# Shaping an antibody interface with a Hymenobacter DUF4397 protein

The target is a DUF4397 domain-containing protein from Hymenobacter.

Target sequence: MKHFILLIFLSLGSLLQVSCQKETVTDGVRVRVKNASSYQFKDVHIDTSGGTNDYGRLNAGKETEYAAYTQAYNYAYIKVTIDGRDLVLQPTDYVGETALESGKYTYRVGVSDLAAGRLSLALEKD

Starting antibody Fv, with heavy (HC) and light (LC) chains each numbered sequentially: VH: QVKLVESGGGVVQPGRSLRLSCEASGFTVSKYNMHWVRQAPGKGLEWVAVIFYKYNNKYYADSVKGRFTISRDNSKNTVFMQMDSLRAEDTAVYYCHRDMGRSGDLRDYWGQGTLVTVSS VL: DIQMTQSPSTLSASVGDRVTITCRASQFINNFLAWYQQKPGKAPKLLIYKISSLQSGVPSRFSGSGSETHFTLTISSLQPDDVATYYCQEGMSRRTTFGQGTKVEIK

Predicted starting complex, target first:
């Protein structure tokens, strides 16, 4: 089973002004969250093990900006609020998993079973 | 040296309660997900409950949901399971189990188990 | 909910035989598949994690393979010390489901 997303490197800054490169030198992973469901998320919390972020409202089909993390994996801890109810994607522990390489990624967050409070997650390399 | 020691098992009547303890040494329980796994006599392994070290989320097998409560006391480096409204089908050896963890520690640890017998 | 189905339930083989135990997951579990060995009266012992990674101290005659929803544990040359019950376990869901077990016996 191979679930590594094909690495497509987006070099957003190679033609940018030198000042952008001077401002940030990071070896971290950049990740955004996409609401891939039909529901509005009122609050979004993400923990990649290499950092946390909180976002306010995230409407169906929308994405957050990218944020830098020192470490991230194919999945993350994600909590969203839908209609006043918190839904949690709790990753299990594992040993020997490989952290994501430097680059840009999107966590696509869906709702697989609203009644049971279940989220789904798919990782995309951008 | 990592060690897990379960205690609190015994013989009880249906409807009664027991509290299991899992005392850990050689590691800090608050840095690992901790599980209870049971095995009825002559049967296979059945996962029962987990407490996640981060955010303290707890999850239970459907067969015990609402009756069993997993908890952790970090000052005692101990995981507990409160078992209420016990039934005959809860008769099993109960193991405390530490997952392998997220990084660096590739070891998987189990206690010796503690027997719970629920008989009328 | 993820269901793990092992086959066979019981396996009888001669010393030196190649033994294969299979495990099927009801849904995709990525590489979160482990194999445990349990001898009577003992706690389970981890053999293989992440489908094919051998735990320290486990004899090299044990190997694991598979992908997606179909996984196998192989003992290349069965030894008397390998008489035990073997369990697969998915680690993808928060409930960490075990297979029902496969009892391995010597003829």
């Amino acid at each position: 089973m191979k679930h590594f997303i094909l690495l497509i490197f987006l070099s957003l800054g190679s033609l940018l002004q030198v000042s952008c490169q001077k401002e940030t030198v990071t070896d971290g992973v950049r990740v955004r969250v996409k609401n891939a469901s039909s529901y509005q998320f009122k609050d979004v919390h993400i923990d990649t093990s290499g950092g946390t972020n909180d976002y306010g409202r995230l409407n169906a089909g929308k994405e957050t900006e990218y944020a830098a993390y020192t470490q991230a994996y194919n999945y993350a801890y994600i909590k969203v609020t839908i209609d006043g109810r918190d839904l949690v994607l709790q990753p299990t522990d594992y040993v020997g998993e490989t952290a994501l390489e430097s680059g840009k990624y999107t966590y696509r967050v869906g709702v697989s079973d609203l009644a049971a409070g279940r989220l789904s997650l798919a990782l995309e390399k951008d | 040296q990592v060690k897990l020691v379960e205690s609190g098992g015994g013989v009880v009547q249906p409807g009664r309660s027991l509290r299991l303890s899992c005392e850990a040494s050689g590691f800090t329980v608050s840095k690992y997900n901790m599980h209870w796994v049971r095995q009825a006599p002559g049967k296979g392994l059945e996962w029962v409950a987990v407490i996640f070290y981060k955010y303290n989320n707890k999850y239970y097998a459907d067969s015990v949901k609402g009756r069993f409560t997993i908890s952790r006391d970090n000052s005692k480096n101990t995981v507990f399971m409160q078992m209420d409204s016990l039934r005959a089908e809860d008769t099993a050896v109960y193991y405390c189990h530490r997952d392998m963890g997220r990084s660096g520690d590739l070891r998987d640890y189990w206690g010796q188990g503690t027997l719970v017998t629920v008989s009328s | 909910d993820i269901q793990m189905t092992q086959s066979p339930s019981t396996l009888s083989a001669s010393v030196g035989d190649r033994v294969t135990i299979t495990c099927r997951a009801s849904q995709f579990i990525n590489n979160f598949l482990a194999w445990y060995q349990q001898k009577p009266g003992k706690a389970p012992k981890l053999l293989i994690y992440k489908i094919s990674s051998l735990q320290s101290g486990v004899p090299s005659r044990f190997s694991g393979s598979g992908s997606e929803t179909h996984f196998t544990l192989t003992i290349s040359s069965l030894q008397p010390d390998d008489v035990a019950t073997y369990y697969c376990q998915e680690g993808m869901s928060r409930r960490t489901t075990f297979g029902q077990g496969t009892k391995v016996e010597i003829k």

Every structure and outcome here is a computed prediction, plausible but untested by experiment.

## The heavy chain near target H45 and D47

Engineered into the starting design, our first template, HC Y55->F/HC L106->R is predicted to loosen binding greatly. In the template, HC Y55 in CDR-H2 hydrogen bonds to target H45 and D47 and rests against target Y77, while HC L106 in CDR-H3 meets target V95. Phenylalanine lacks the hydroxyl, and arginine brings charge to a nonpolar contact. Either could be responsible, and the mutant cannot be placed reliably on the target.

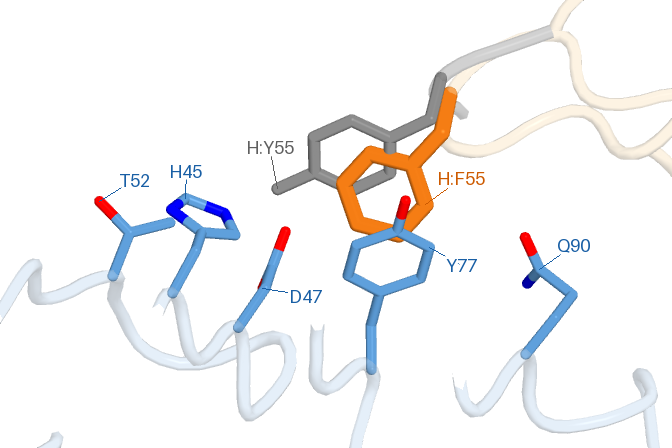
HC Y55->F overlaid on the template's pose near target H45, D47 and Y77, with the old side chain gray, the new one orange and target residues blue. These views use one predicted model apiece and draw its polar contacts as dashes; the discussion ignores those that don't recur across predictions.

Adding HC Y55->N alone to the template should make binding much weaker. Again, no trustworthy complex emerges. Asparagine can hydrogen bond, but it probably lacks the reach and broad surface that tyrosine offers these target strands. The tyrosine stays.

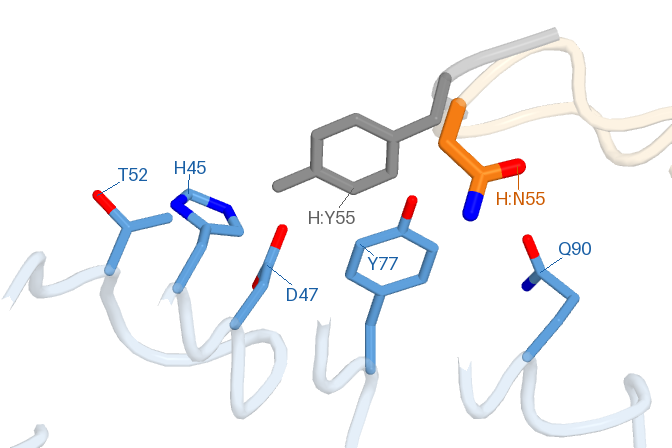
HC Y55->N overlaid on the template's pose, beside target H45, D47 and Y77.

## CDR-L3 along target V88 to T92

LC S93->Q likely favors complex formation. The serine only grazes target T92. Glutamine lies against target L89 and Q90 and hydrogen bonds to the backbone of target L119, while its own backbone bonds to target T92. The longer side chain seems to fill unused space, though the whole binder also shifts, gaining a bond from HC Y59 to target Q90 and losing packing against target Y73 and Y94. This mutant becomes the template.

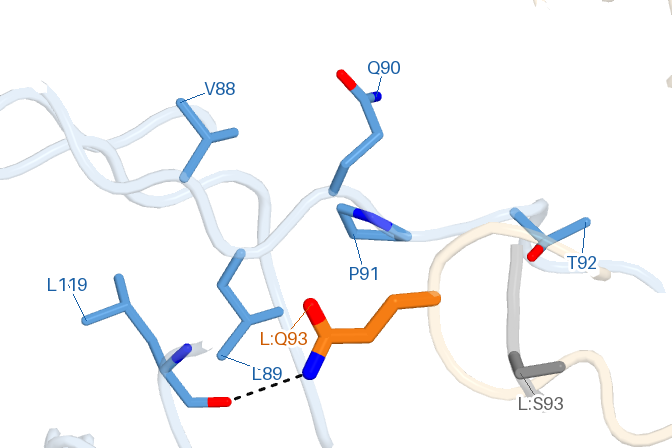
LC S93->Q among target L89, Q90, T92 and L119.

In terms of predicted binding, LC M92->Q is neither a gain nor a loss. Where methionine brushes target T92, glutamine pairs backbones with it, and also touches and hydrogen bonds to target Y75. However, LC N31 and K50 lose their polar links to target E97, and HC Y59 loses its bond to target Q90. The changes may cancel, and the template keeps methionine.

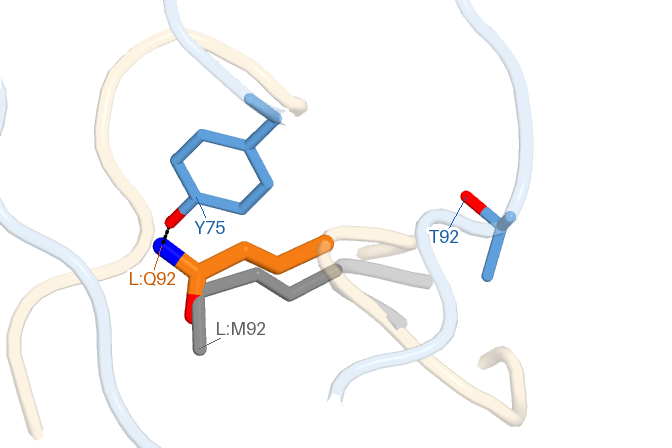
LC M92->Q next to target Y75 and T92.

Set against the template, LC Q93->Y/LC R94->Q is predicted to bind far better. The tyrosine gives up the bond to target L119 but nestles against target Y75, L89 and P91, a nonpolar patch suited to a ring. At LC 94, an arginine close to the equally positive target R118 gives way to a glutamine that hydrogen bonds to the backbone of target V88 and Q90. Target R118 also gains salt bridges to HC D62 and LC D1. Better packing and less repulsion may both contribute, and the pair is carried forward.

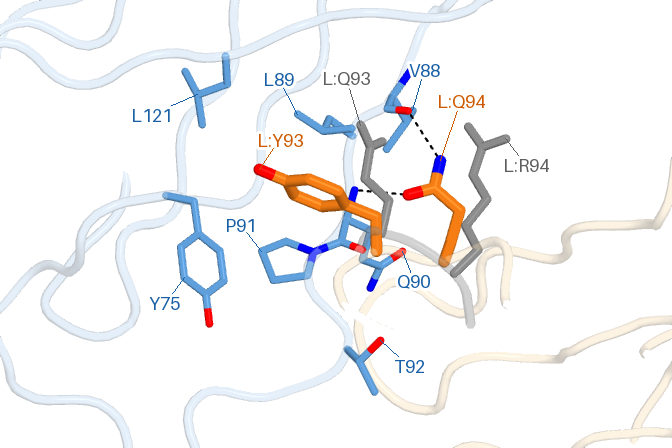
LC Q93->Y/LC R94->Q with target Y75, V88, L89, Q90 and P91.

Built into this new template, HC R107->E/LC Q94->N is expected to leave binding about the same. HC 107 makes no lasting target contact with either charge. At LC 94, asparagine reproduces glutamine's bonds to the backbone of target V88 and Q90, suggesting that either amide fits. Neither substitution is kept.

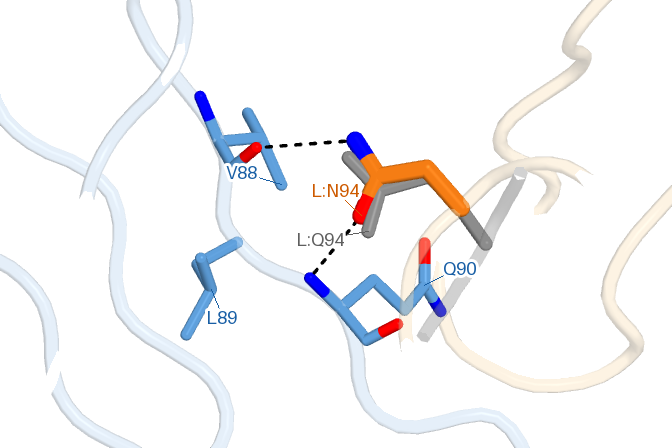
LC Q94->N alongside target V88, L89 and Q90.

## Both chains around target Q90 to D93

Adding HC F52->L/LC Y93->N should make binding much weaker. In the template, HC F52 presses on target Q90 and T92, while LC Y93 covers target Y75, L89 and P91. With both rings gone, the mutant has no dependable bound arrangement. Lost packing is a reasonable explanation, but the blame cannot be divided. The template stands.

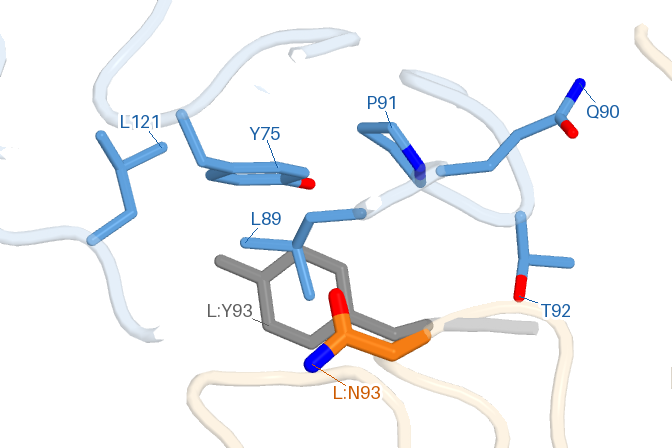
LC Y93->N overlaid on the template's pose, near target Y75, L89 and P91.

HC F52->L/LC Y93->L likely disfavors complex formation, and strongly. The same ring contacts are at stake, and the binder's placement is again uncertain. Keeping LC 93 hydrophobic is apparently not enough when HC 52 is also leucine, so this pair is dropped too.

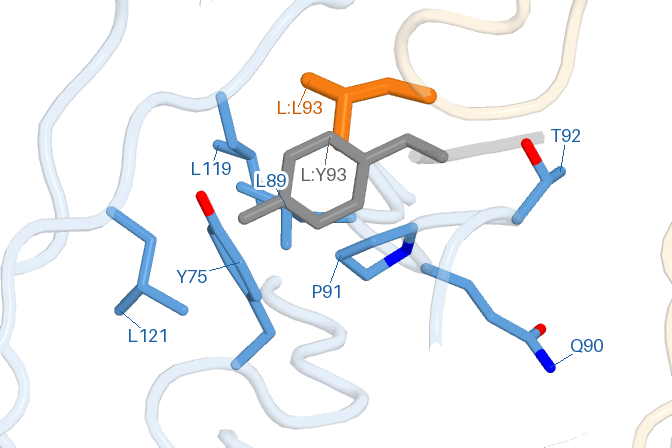
LC Y93->L with target Y75, L89 and P91.

For predicted binding, HC M100->W/LC G91->R is an improvement over the template. The glycine offers only a backbone hydrogen bond to target T92. Arginine keeps it, leans against that threonine and forms a salt bridge with target D93, which LC K50 relinquishes. Neither methionine nor tryptophan at HC 100 touches the target consistently. The contacts point toward the arginine, but this mutant does not isolate it. Both substitutions join the template.

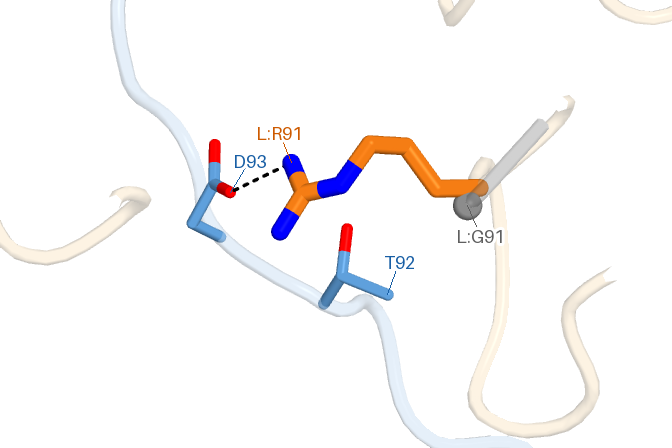
LC G91->R beside target T92 and D93.

Compared with that template, HC Y59->W/LC R91->G is computed to bind far worse. Tryptophan touches target V88 and Q90 but loses the tyrosine's hydrogen bond to Q90. Returning to glycine removes the arginine's packing with target T92 and its salt bridge to target D93, although LC K50 picks up that aspartate again. Either substitution could be costly, and neither is kept.

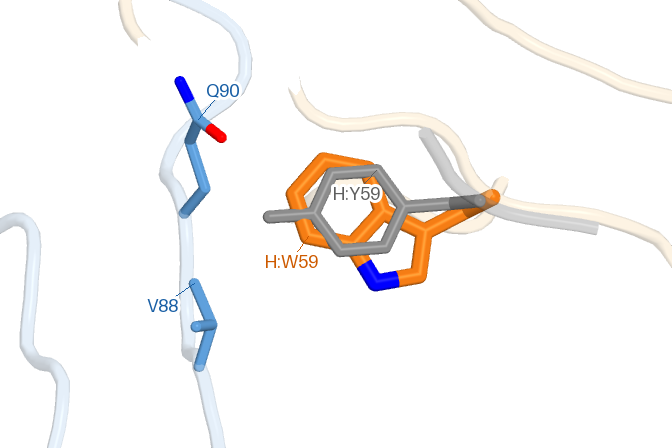
HC Y59->W near target V88 and Q90.

Introduced into the template alone, HC F52->L is predicted to loosen binding sharply. Phenylalanine spans target Q90 and T92, whereas leucine reaches only Q90. Target T92 also loses its packing with LC R91 and its backbone bond to LC M92, so the ring may help seat this target loop against both chains. This could also explain some of the trouble in the earlier mutants carrying HC L52. Phenylalanine stays.

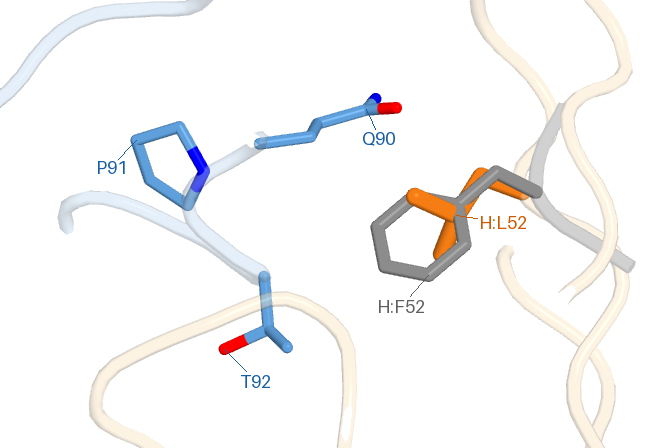
HC F52->L beside target Q90, P91 and T92.

## CDR-H2 against the target strands

Adding HC Y55->W/HC R102->K should make binding weaker. Tryptophan lies against target D47, Y77 and Q90, but lacks the tyrosine's hydrogen bonds to target H45 and D47. At HC 102, arginine only skims target V95, and lysine has no persistent contact. The larger contact change is at HC 55, though the pair cannot establish the cause. The template is unchanged.

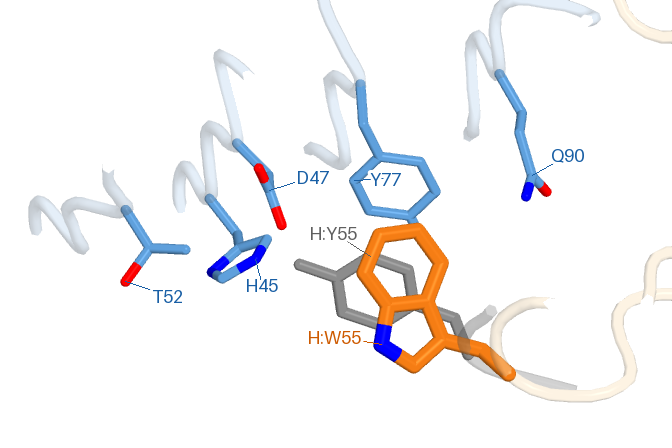
HC Y55->W from the paired mutant, with target H45, D47, Y77 and Q90.

HC Y55->W by itself likely disfavors complex formation too. The same hydrogen bonds to target H45 and D47 vanish, and HC K54 loses its salt bridge to that aspartate. Tryptophan is therefore enough to cause a setback, and it is discarded. The site appears to want a ring with a suitably placed hydroxyl, which extra aromatic surface does not replace.

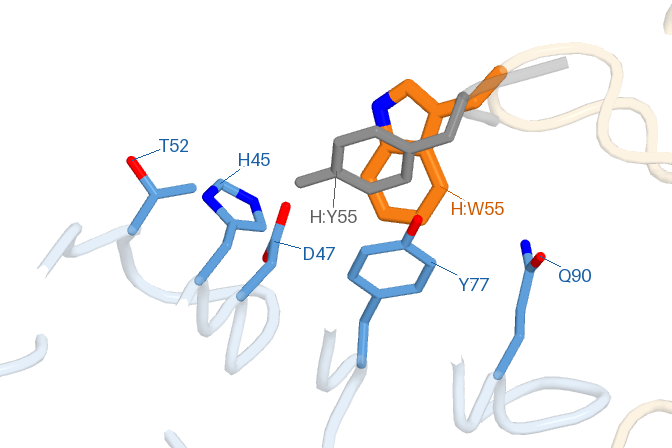
HC Y55->W as a single substitution, with target H45, D47, Y77 and Q90.

## The target loop from T92 to V95

In terms of modelled binding, LC R91->Y is a step backward from the template. Tyrosine preserves both the backbone bond and the packing with target T92, but cannot form the salt bridge to target D93. This suggests that positive charge matters here beyond simply filling space. Arginine is retained.

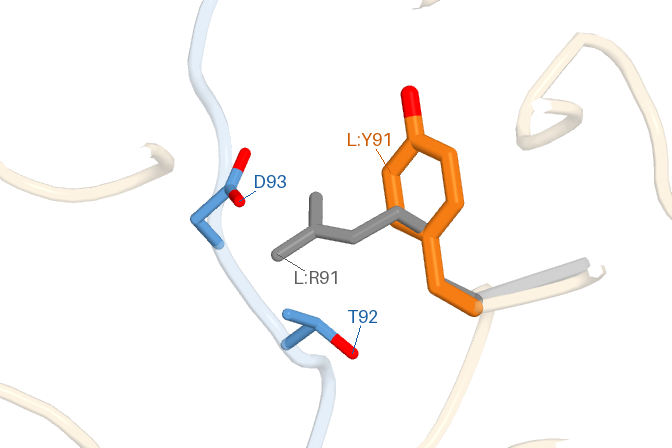
LC R91->Y next to target T92 and D93.

Set against the template, HC S103->P is predicted to bind about equally well. Proline makes fuller contact with target V95 than the serine's light touch, while LC R91 loses its packing with target T92. The trade looks roughly even, and the serine stays.

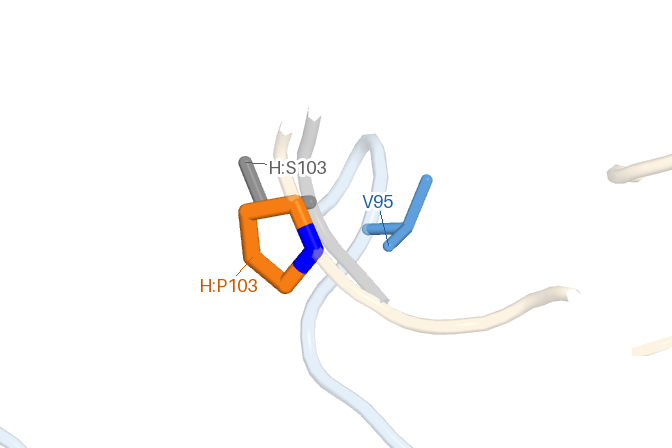
HC S103->P beside target V95.

## What this target wants from a binder

The best design overall carries HC M100->W/LC G91->R/LC S93->Y/LC R94->Q. It is predicted to bind far better than the starting antibody, and its interface is modelled with confidence.

Final sequences: VH: QVKLVESGGGVVQPGRSLRLSCEASGFTVSKYNMHWVRQAPGKGLEWVAVIFYKYNNKYYADSVKGRFTISRDNSKNTVFMQMDSLRAEDTAVYYCHRDWGRSGDLRDYWGQGTLVTVSS VL: DIQMTQSPSTLSASVGDRVTITCRASQFINNFLAWYQQKPGKAPKLLIYKISSLQSGVPSRFSGSGSETHFTLTISSLQPDDVATYYCQERMYQRTTFGQGTKVEIK

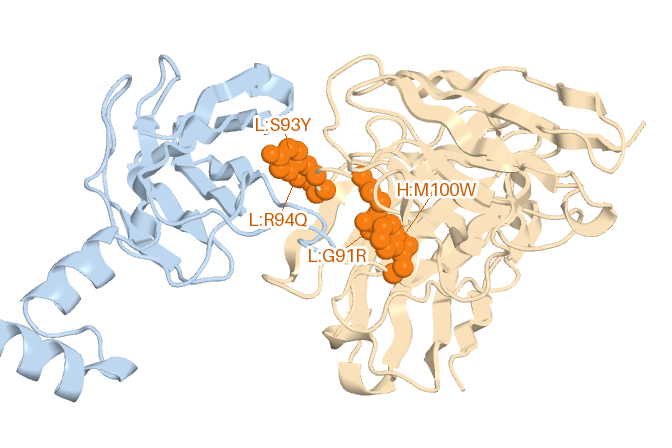
The whole final complex, with the target pale blue, the binder pale orange and side chains that differ from the start as orange spheres.

The predictions favor a binder that holds the target's V88 to D93 stretch with both chains. In CDR-L3, that means a positive side chain at LC 91 for target D93, a ring at LC 93 for target Y75, L89 and P91, and a neutral amide at LC 94 for the target backbone. The last two arrive together, so their separate worth is unknown.

On the heavy chain, the predictions favor keeping phenylalanine at HC 52 across target Q90 and T92, and tyrosine at HC 55 for both packing and hydrogen bonds to target H45 and D47. Tyrosine at HC 59, bonded to target Q90, also looks worth keeping, on less direct evidence. HC W100 has no demonstrated role, while LC 92, HC 103 and HC 107 tolerate the substitutions tried without a predicted gain.

The modelled results argue against shrinking HC 52, trading HC Y55's hydrogen bonds for bulk, removing the charge at LC 91 and, more tentatively, putting a positive charge at LC 94 near target R118.